# Reading a minibinder's interface with a nucleotidyl transferase domain

The starting design is a helical minibinder of 77 residues that lays its third helix across helices and strands of the target, with its second and fourth helices touching on either side. The target is a polymerase nucleotidyl transferase domain-containing protein from Cyanophyceae.

Target sequence: MTITLTNIKPILTEIKQELQELYGDRLVKLILFGSHARGEANPDSDIDLLAVLKSPVSQVQEISYMSDLRVKMILEHDELVSIIPITEEDFSKRNVAFLRNIRKEGIEL

Starting binder: SNLKKAKKHAKESPNAEDRKVYGHAYEIMSAKDPSLDQLFAAESFIKYLLIDPTDEERRFLGSFLKEVKAAIRKAFN

This is the structural model for those sequences.
């Protein structure tokens, strides 16, 4: 069973709006990756997002700040959303497989 | 155990941000009754650590992530 981007697009739009409200100018990009970006998602697949933020970024603070949005998404849409913050500099310059795959396969929202 | 390994990495990881992230994941998963938002945070902490893991970290964090996801599913039953 395969989930298409069209099926989750309304949820992605809502997530982006919520993140834009939380971060304003700090939100540089929001990128869908993982199984949904590859067209391999099933109904149990997480929606995997990379939030590219202006520095400084504290993983502990930013992940904690986003937790309320994740709770909202499961309660209102029955969707598991994972959001990982990263600095603009790390996204553009860091040369690790994880980020190379996102630059190659990710879908900018 | 995954908790024992997380505690070890919280003290020994060479990267200061990673030590903090391991410490918070340890605190959440060692608690008796973590809230749903805490479990989501733990999941995201582990996924962050999987961005650039050592081989040992990849195996251990894969197992740890499964444990956290199972705890999230139990919170909905």
């Amino acid at each position: 069973m395969t989930i298409t981007l069209t099926n989750i697009k309304p949820i992605l739009t809502e997530i982006k709006q919520e993140l834009q409200e939380l971060y304003g100018d700090r939100l540089v990009k929001l990128i869908l990756f993982g199984s949904h970006a590859r067209g391999e998602a099933n109904p149990d697949s997480d929606i995997d997002l990379l939030a590219v933020l202006k520095s400084p970024v504290s993983q502990v603070q930013e992940i904690s700040y986003m937790s309320d949005l994740r709770v909202k998404m499961i309660l209102e849409h029955d969707e598991l959303v994972s959001i990982i913050p990263i600095t603009e500099e790390d996204f553009s310059k860091r040369n690790v497989a994880f980020l190379r795959n996102i630059r190659k396969e990710g879908i900018e929202l | 155990s995954n908790l024992k390994k997380a505690k070890k990495h919280a003290k020994e990881s060479p990267n200061a941000e990673d030590r903090k992230v391991y410490g918070h994941a340890y605190e959440i998963m060692s608690a008796k009754d973590p809230s749903l938002d805490q479990l989501f945070a733990a999941e995201s902490f582990i996924k962050y650590l999987l961005i650039d893991p050592t081989d040992e970290e990849r195996r251990f964090l894969g197992s740890f992530l499964k444990e956290v996801k199972a705890a999230i599913r139990k919170a909905f039953n």

All structures and binding effects here are computed, not measured in experiments. Each variant changes the binder and is compared with the parent, the best design up to that point.

## F40L

Binder Phe40 rests against target Arg70, Val71, Ile74 and Leu80, with a backbone hydrogen bond to Arg70. What does leucine do here?

Prediction: The variant is far more likely to bind, by the model, and becomes the parent. Leu40 keeps these contacts except target Leu80. A smaller hydrophobic side chain may fit more comfortably against the target helix.

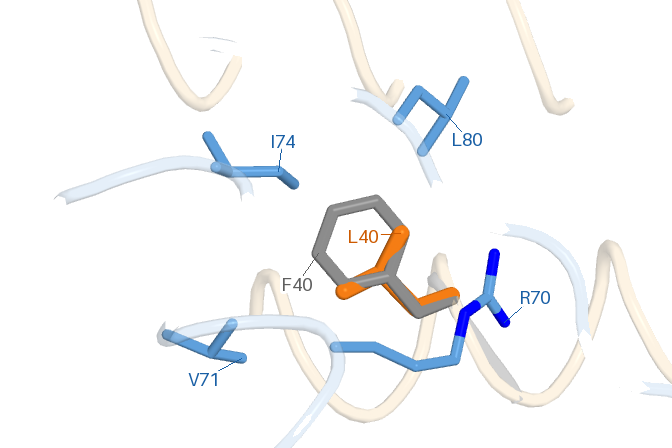
F40L, with the old side chain in gray, the new in orange, and target Arg70, Val71, Ile74 and Leu80 in blue. The close-ups each come from a single predicted structure, whose polar contacts are dashed; only those that persist from model to model count as bonds in the text.

## K47H

Binder Lys47 forms salt bridges with target Asp46 and Asp48 and lies against Ser82 and Ile84. How does histidine compare?

Prediction: The change is predicted to be harmless but no help, so Lys47 stays. His47 keeps only target Ile84. Meanwhile, binder Glu43 gains a hydrogen bond to target Ser82 and no longer sits near target Asp46, which may offset the lost salt bridges.

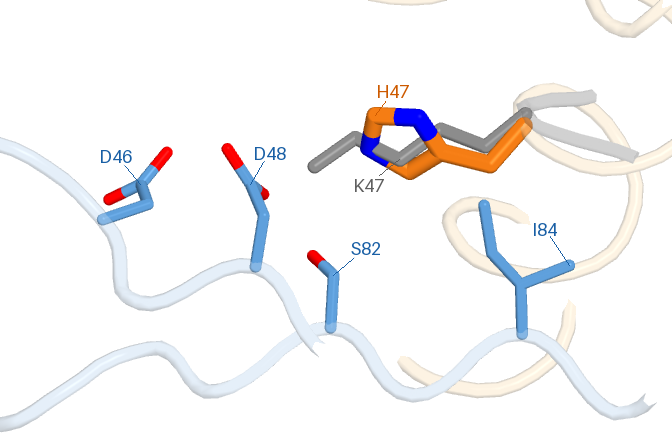
K47H beside target Asp46, Asp48, Ser82 and Ile84.

## E17H

In the binder's second helix, Glu17 touches target Gln59 and hydrogen-bonds to its backbone. What if it becomes histidine?

Prediction: This variant is predicted to bind worse and is dropped. His17 keeps both interactions and adds target Ser58, so the contacts do not explain the decline.

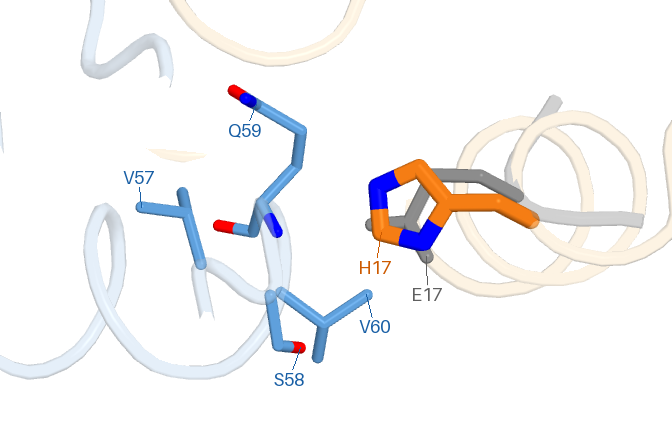
E17H near target Ser58, Gln59 and Val60.

## D52F

Binder Asp52, in a loop, forms a salt bridge with target Arg94 and touches Val96. How does phenylalanine fare?

Prediction: The calculation disfavors it, and Asp52 remains. The ring touches target Asp90, Arg94, Val96 and Leu99, but the salt bridge disappears, as does that between binder Lys47 and target Asp46. Extra packing on this partly charged surface may not repay those losses.

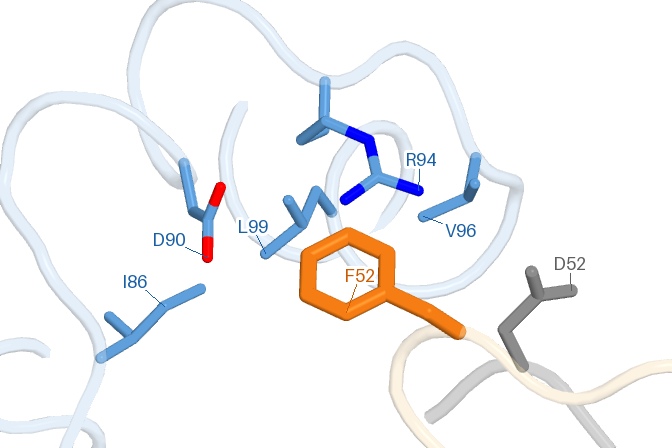
D52F among target Asp90, Arg94, Val96 and Leu99.

## D18Q, L40F and I51A

Binder Asp18 has no steady partner, Leu40 meets target Arg70, Val71 and Ile74, and binder Ile51 meets target Phe98. What happens with glutamine, phenylalanine and alanine, respectively?

Prediction: The variant is far less likely to bind, by the model, and is set aside. It cannot be placed reliably on the target. Restoring Phe40 undoes an earlier gain and Ala51 probably sacrifices hydrophobic contact, but their shares are unknown.

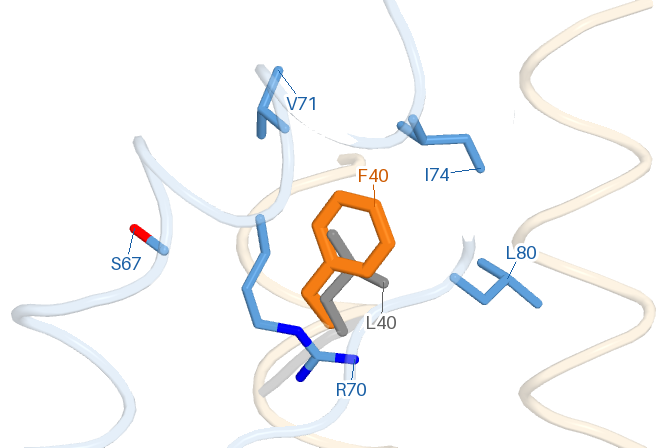
L40F beside target Arg70, Val71, Ile74 and Leu80.

## K20F

Binder Lys20 only grazes target Val60. What comes of putting an aromatic ring there?

Prediction: The variant is predicted to bind about as well as the parent, which is kept. Phe20 also just brushes target Val60, probably too lightly to matter.

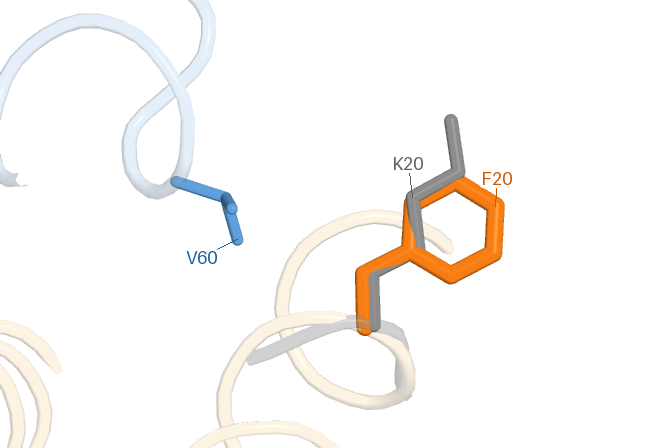
K20F near target Val60.

## S44D

Binder Ser44 touches target Ile63 and hydrogen-bonds to Arg70. What is the effect of aspartate?

Prediction: The change is predicted to be helpful and is carried forward. Asp44 sits among target Ile63, Arg70, Ser82 and Ile84, forming a salt bridge with Arg70 and hydrogen bonds to Ser82 and the Ile83 backbone. This positive charge and these donors appear well placed for a carboxylate.

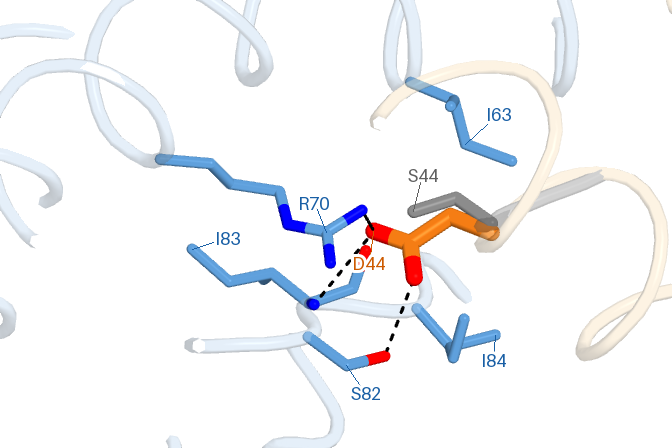
S44D with target Ile63, Arg70, Ser82, Ile83 and Ile84.

## L40D, A41F and Y48N

Binder Leu40 lies on target Arg70, Val71 and Ile74; binder Ala41 skims target Ile63, Ser67 and Arg70; and binder Tyr48 touches target Gln59. What if they become aspartate, phenylalanine and asparagine?

Prediction: The combination is strongly disfavored by the calculation and is discarded. No dependable bound arrangement emerges. Charge on a hydrophobic patch, crowding by the new ring and loss of tyrosine packing could each contribute.

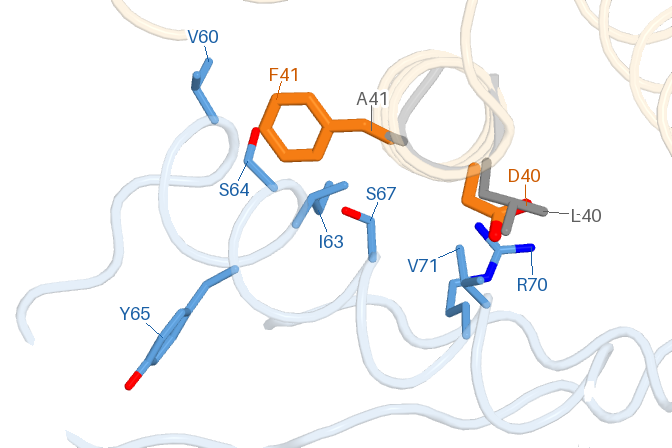
L40D and A41F, overlaid on the parent's pose, near target Ile63, Ser67, Arg70 and Val71.

## K47D

Binder Lys47 pairs with target Asp46 and Asp48. What follows from reversing its charge?

Prediction: The variant is predicted to bind worse, leaving the parent unchanged. Asp47 hydrogen-bonds to target Ser82 and touches Ile84, but loses the salt bridges. An acid probably suits this acidic neighborhood poorly.

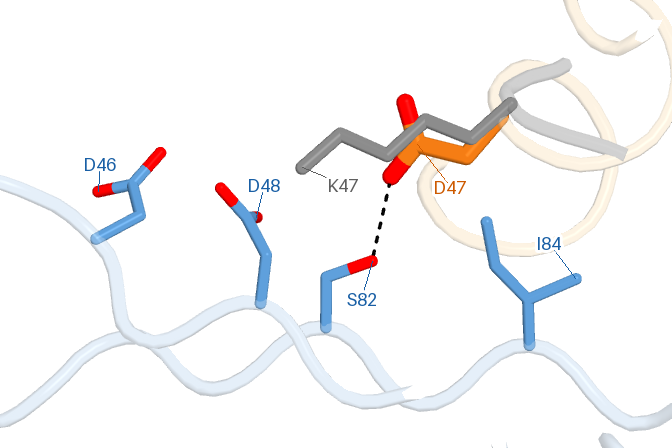
K47D with target Asp46, Asp48, Ser82 and Ile84.

## H24Y

Binder His24 leans on target Val60. How does tyrosine compare?

Prediction: The calculation neither favors nor disfavors it, and His24 stays. Tyr24 touches the same valine, suggesting that either ring serves.

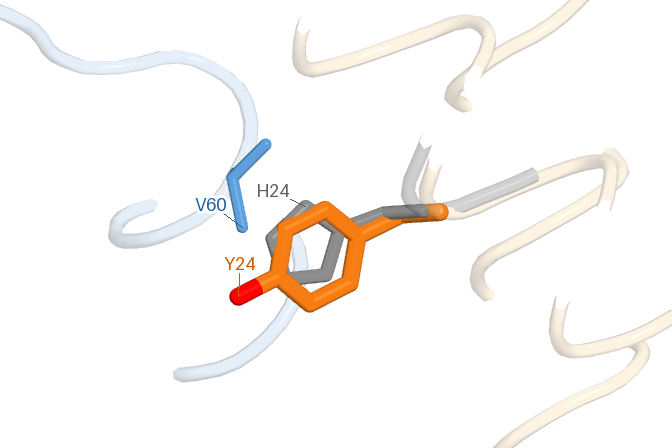
H24Y beside target Val60.

## K47T

Binder Lys47 reaches along target Ser82 and Ile84 to Asp46 and Asp48. What does threonine do in its place?

Prediction: The change is predicted to be very harmful and is not kept. Thr47 touches only target Ile84. Histidine does likewise without penalty, so threonine's short, branched shape and poorer fit to helices may compound the loss of salt bridges.

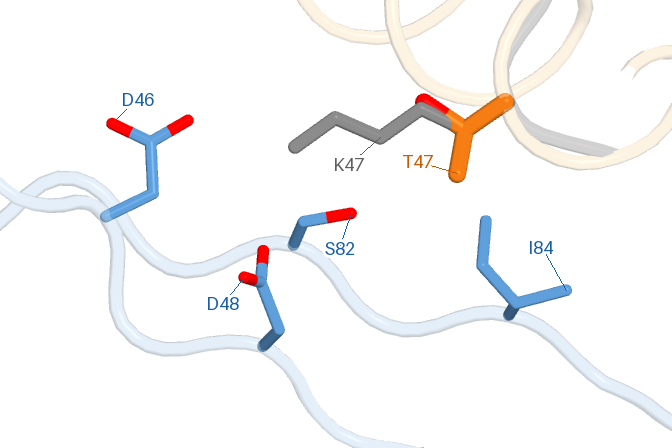
K47T near target Asp46, Asp48, Ser82 and Ile84.

## K47Q

What if glutamine, long and polar but neutral, replaces binder Lys47 opposite target Asp46 and Asp48?

Prediction: By the model, this variant is less likely to bind, so lysine remains. Gln47 retains only target Ile84, and binder Asp44 loses its packing against target Arg70. Unlike histidine, glutamine seems to bring too little compensation for the missing salt bridges.

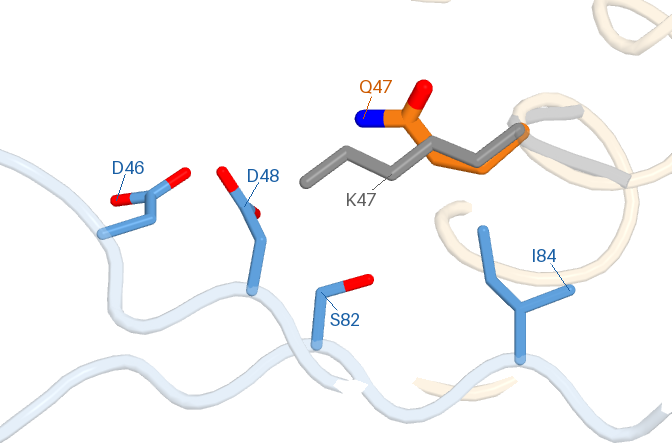
K47Q alongside target Asp46, Asp48, Ser82 and Ile84.

## E43M

Binder Glu43 sits close to another acid, target Asp46. How does methionine fare here?

Prediction: The variant is predicted to bind far better and becomes the parent. Met43 settles against target Leu80 and Ser82, while binder Lys69 and Ile72 also reach that leucine. Relief of charge repulsion and added hydrophobic packing probably both contribute.

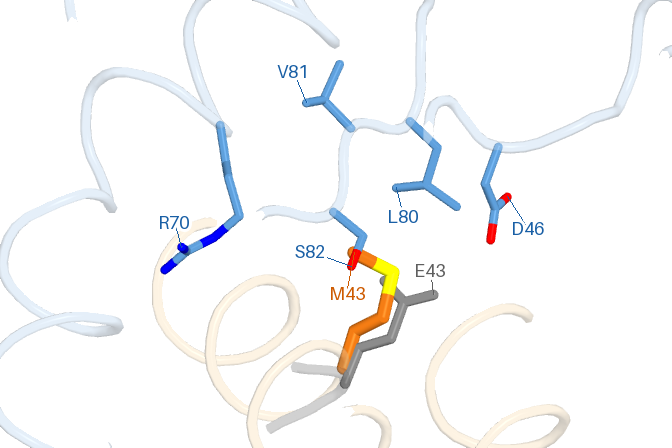
E43M with target Asp46, Leu80 and Ser82.

## D37A, A41D and F76A

Binder Asp37 grazes target Ser67 and Val71; binder Ala41 brushes target Ile63 and Arg70; and binder Phe76 rests on target Ile74, Leu75 and Asp78. What results from aspartate at 41 and alanine at the other two?

Prediction: The calculation favors the set, and all three changes are carried forward. Asp41 touches target Ile63, hydrogen-bonds to Ser67 and forms a salt bridge with Arg70. Binder Ala37 stays peripheral, and Ala76 keeps only target Ile74. The new polar contacts are a plausible reason, but no variant isolates them.

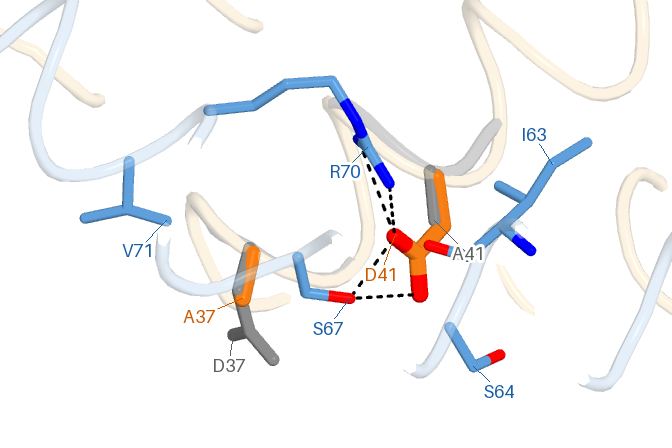
A41D and D37A near target Ile63, Ser67, Arg70 and Val71.

## M43N, D44R and K47N

Binder Met43 covers target Leu80 and Ser82, binder Asp44 pairs with target Arg70, and binder Lys47 pairs with target Asp46 and Asp48. What happens with arginine at 44 and asparagine at the other two?

Prediction: This variant is predicted to bind far worse, and the parent stands. Asn43 scarcely reaches the target, Arg44 turns to target Gln59 and Ile63, and Asn47 meets target Ser82 and Ile84. Lost salt bridges and hydrophobic contact probably share the blame.

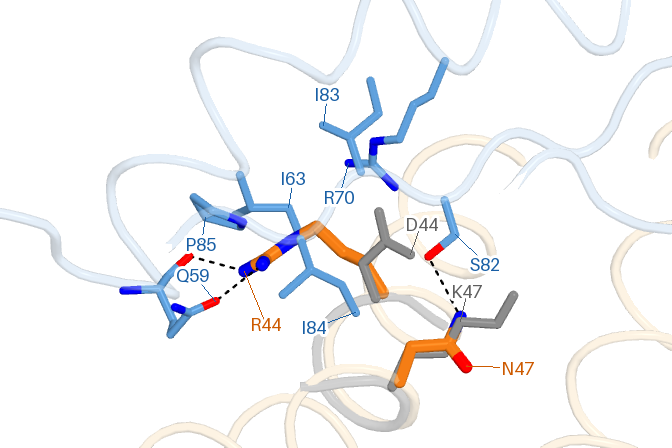
D44R and K47N among target Gln59, Ile63, Arg70, Ser82 and Ile84.

## A71E

Ala71, in the binder's fourth helix, makes no lasting target contact. What does glutamate do there?

Prediction: The change is predicted to be harmless, without gain, and is not adopted. Glu71 finds no steady partner either, probably because it lies outside the interface.

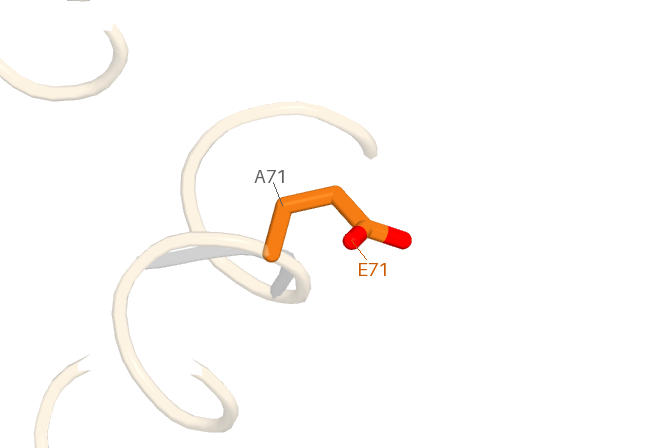
A71E, with no target residue near enough to draw.

## The resulting design

The best design overall carries D37A, F40L, A41D, E43M, S44D and F76A. It is predicted to bind far better than the start, with a confidently modelled interface.

Final binder: SNLKKAKKHAKESPNAEDRKVYGHAYEIMSAKDPSLAQLLDAMDFIKYLLIDPTDEERRFLGSFLKEVKAAIRKAAN

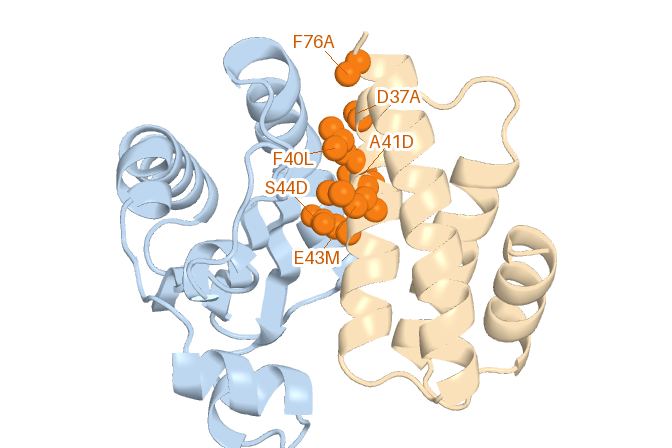
The final complex, with the target pale blue, the binder pale orange and side chains that differ from the start as orange spheres.

## What this target wants from a binder

The predictions favor an interface carried by the binder's third helix. Its hydrophobic positions suit leucine at 40, against target Val71, and methionine at 43, against target Leu80. Aspartate at binder 44 engages target Arg70, Ser82 and the Ile83 backbone. Aspartate at binder 41 meets the same arginine, though it is favored only as part of a set. Lysine at binder 47 complements target Asp46 and Asp48, with histidine the only tolerated replacement among those tried.

On the binder, the predictions argue against phenylalanine at 40 or 52, glutamate at 43, histidine at 17, and aspartate, glutamine or especially threonine at 47. The changes tried at binder 20, 24 and 71 make little difference. Matching the target's local charge and shape appears to matter more than simply touching more of it.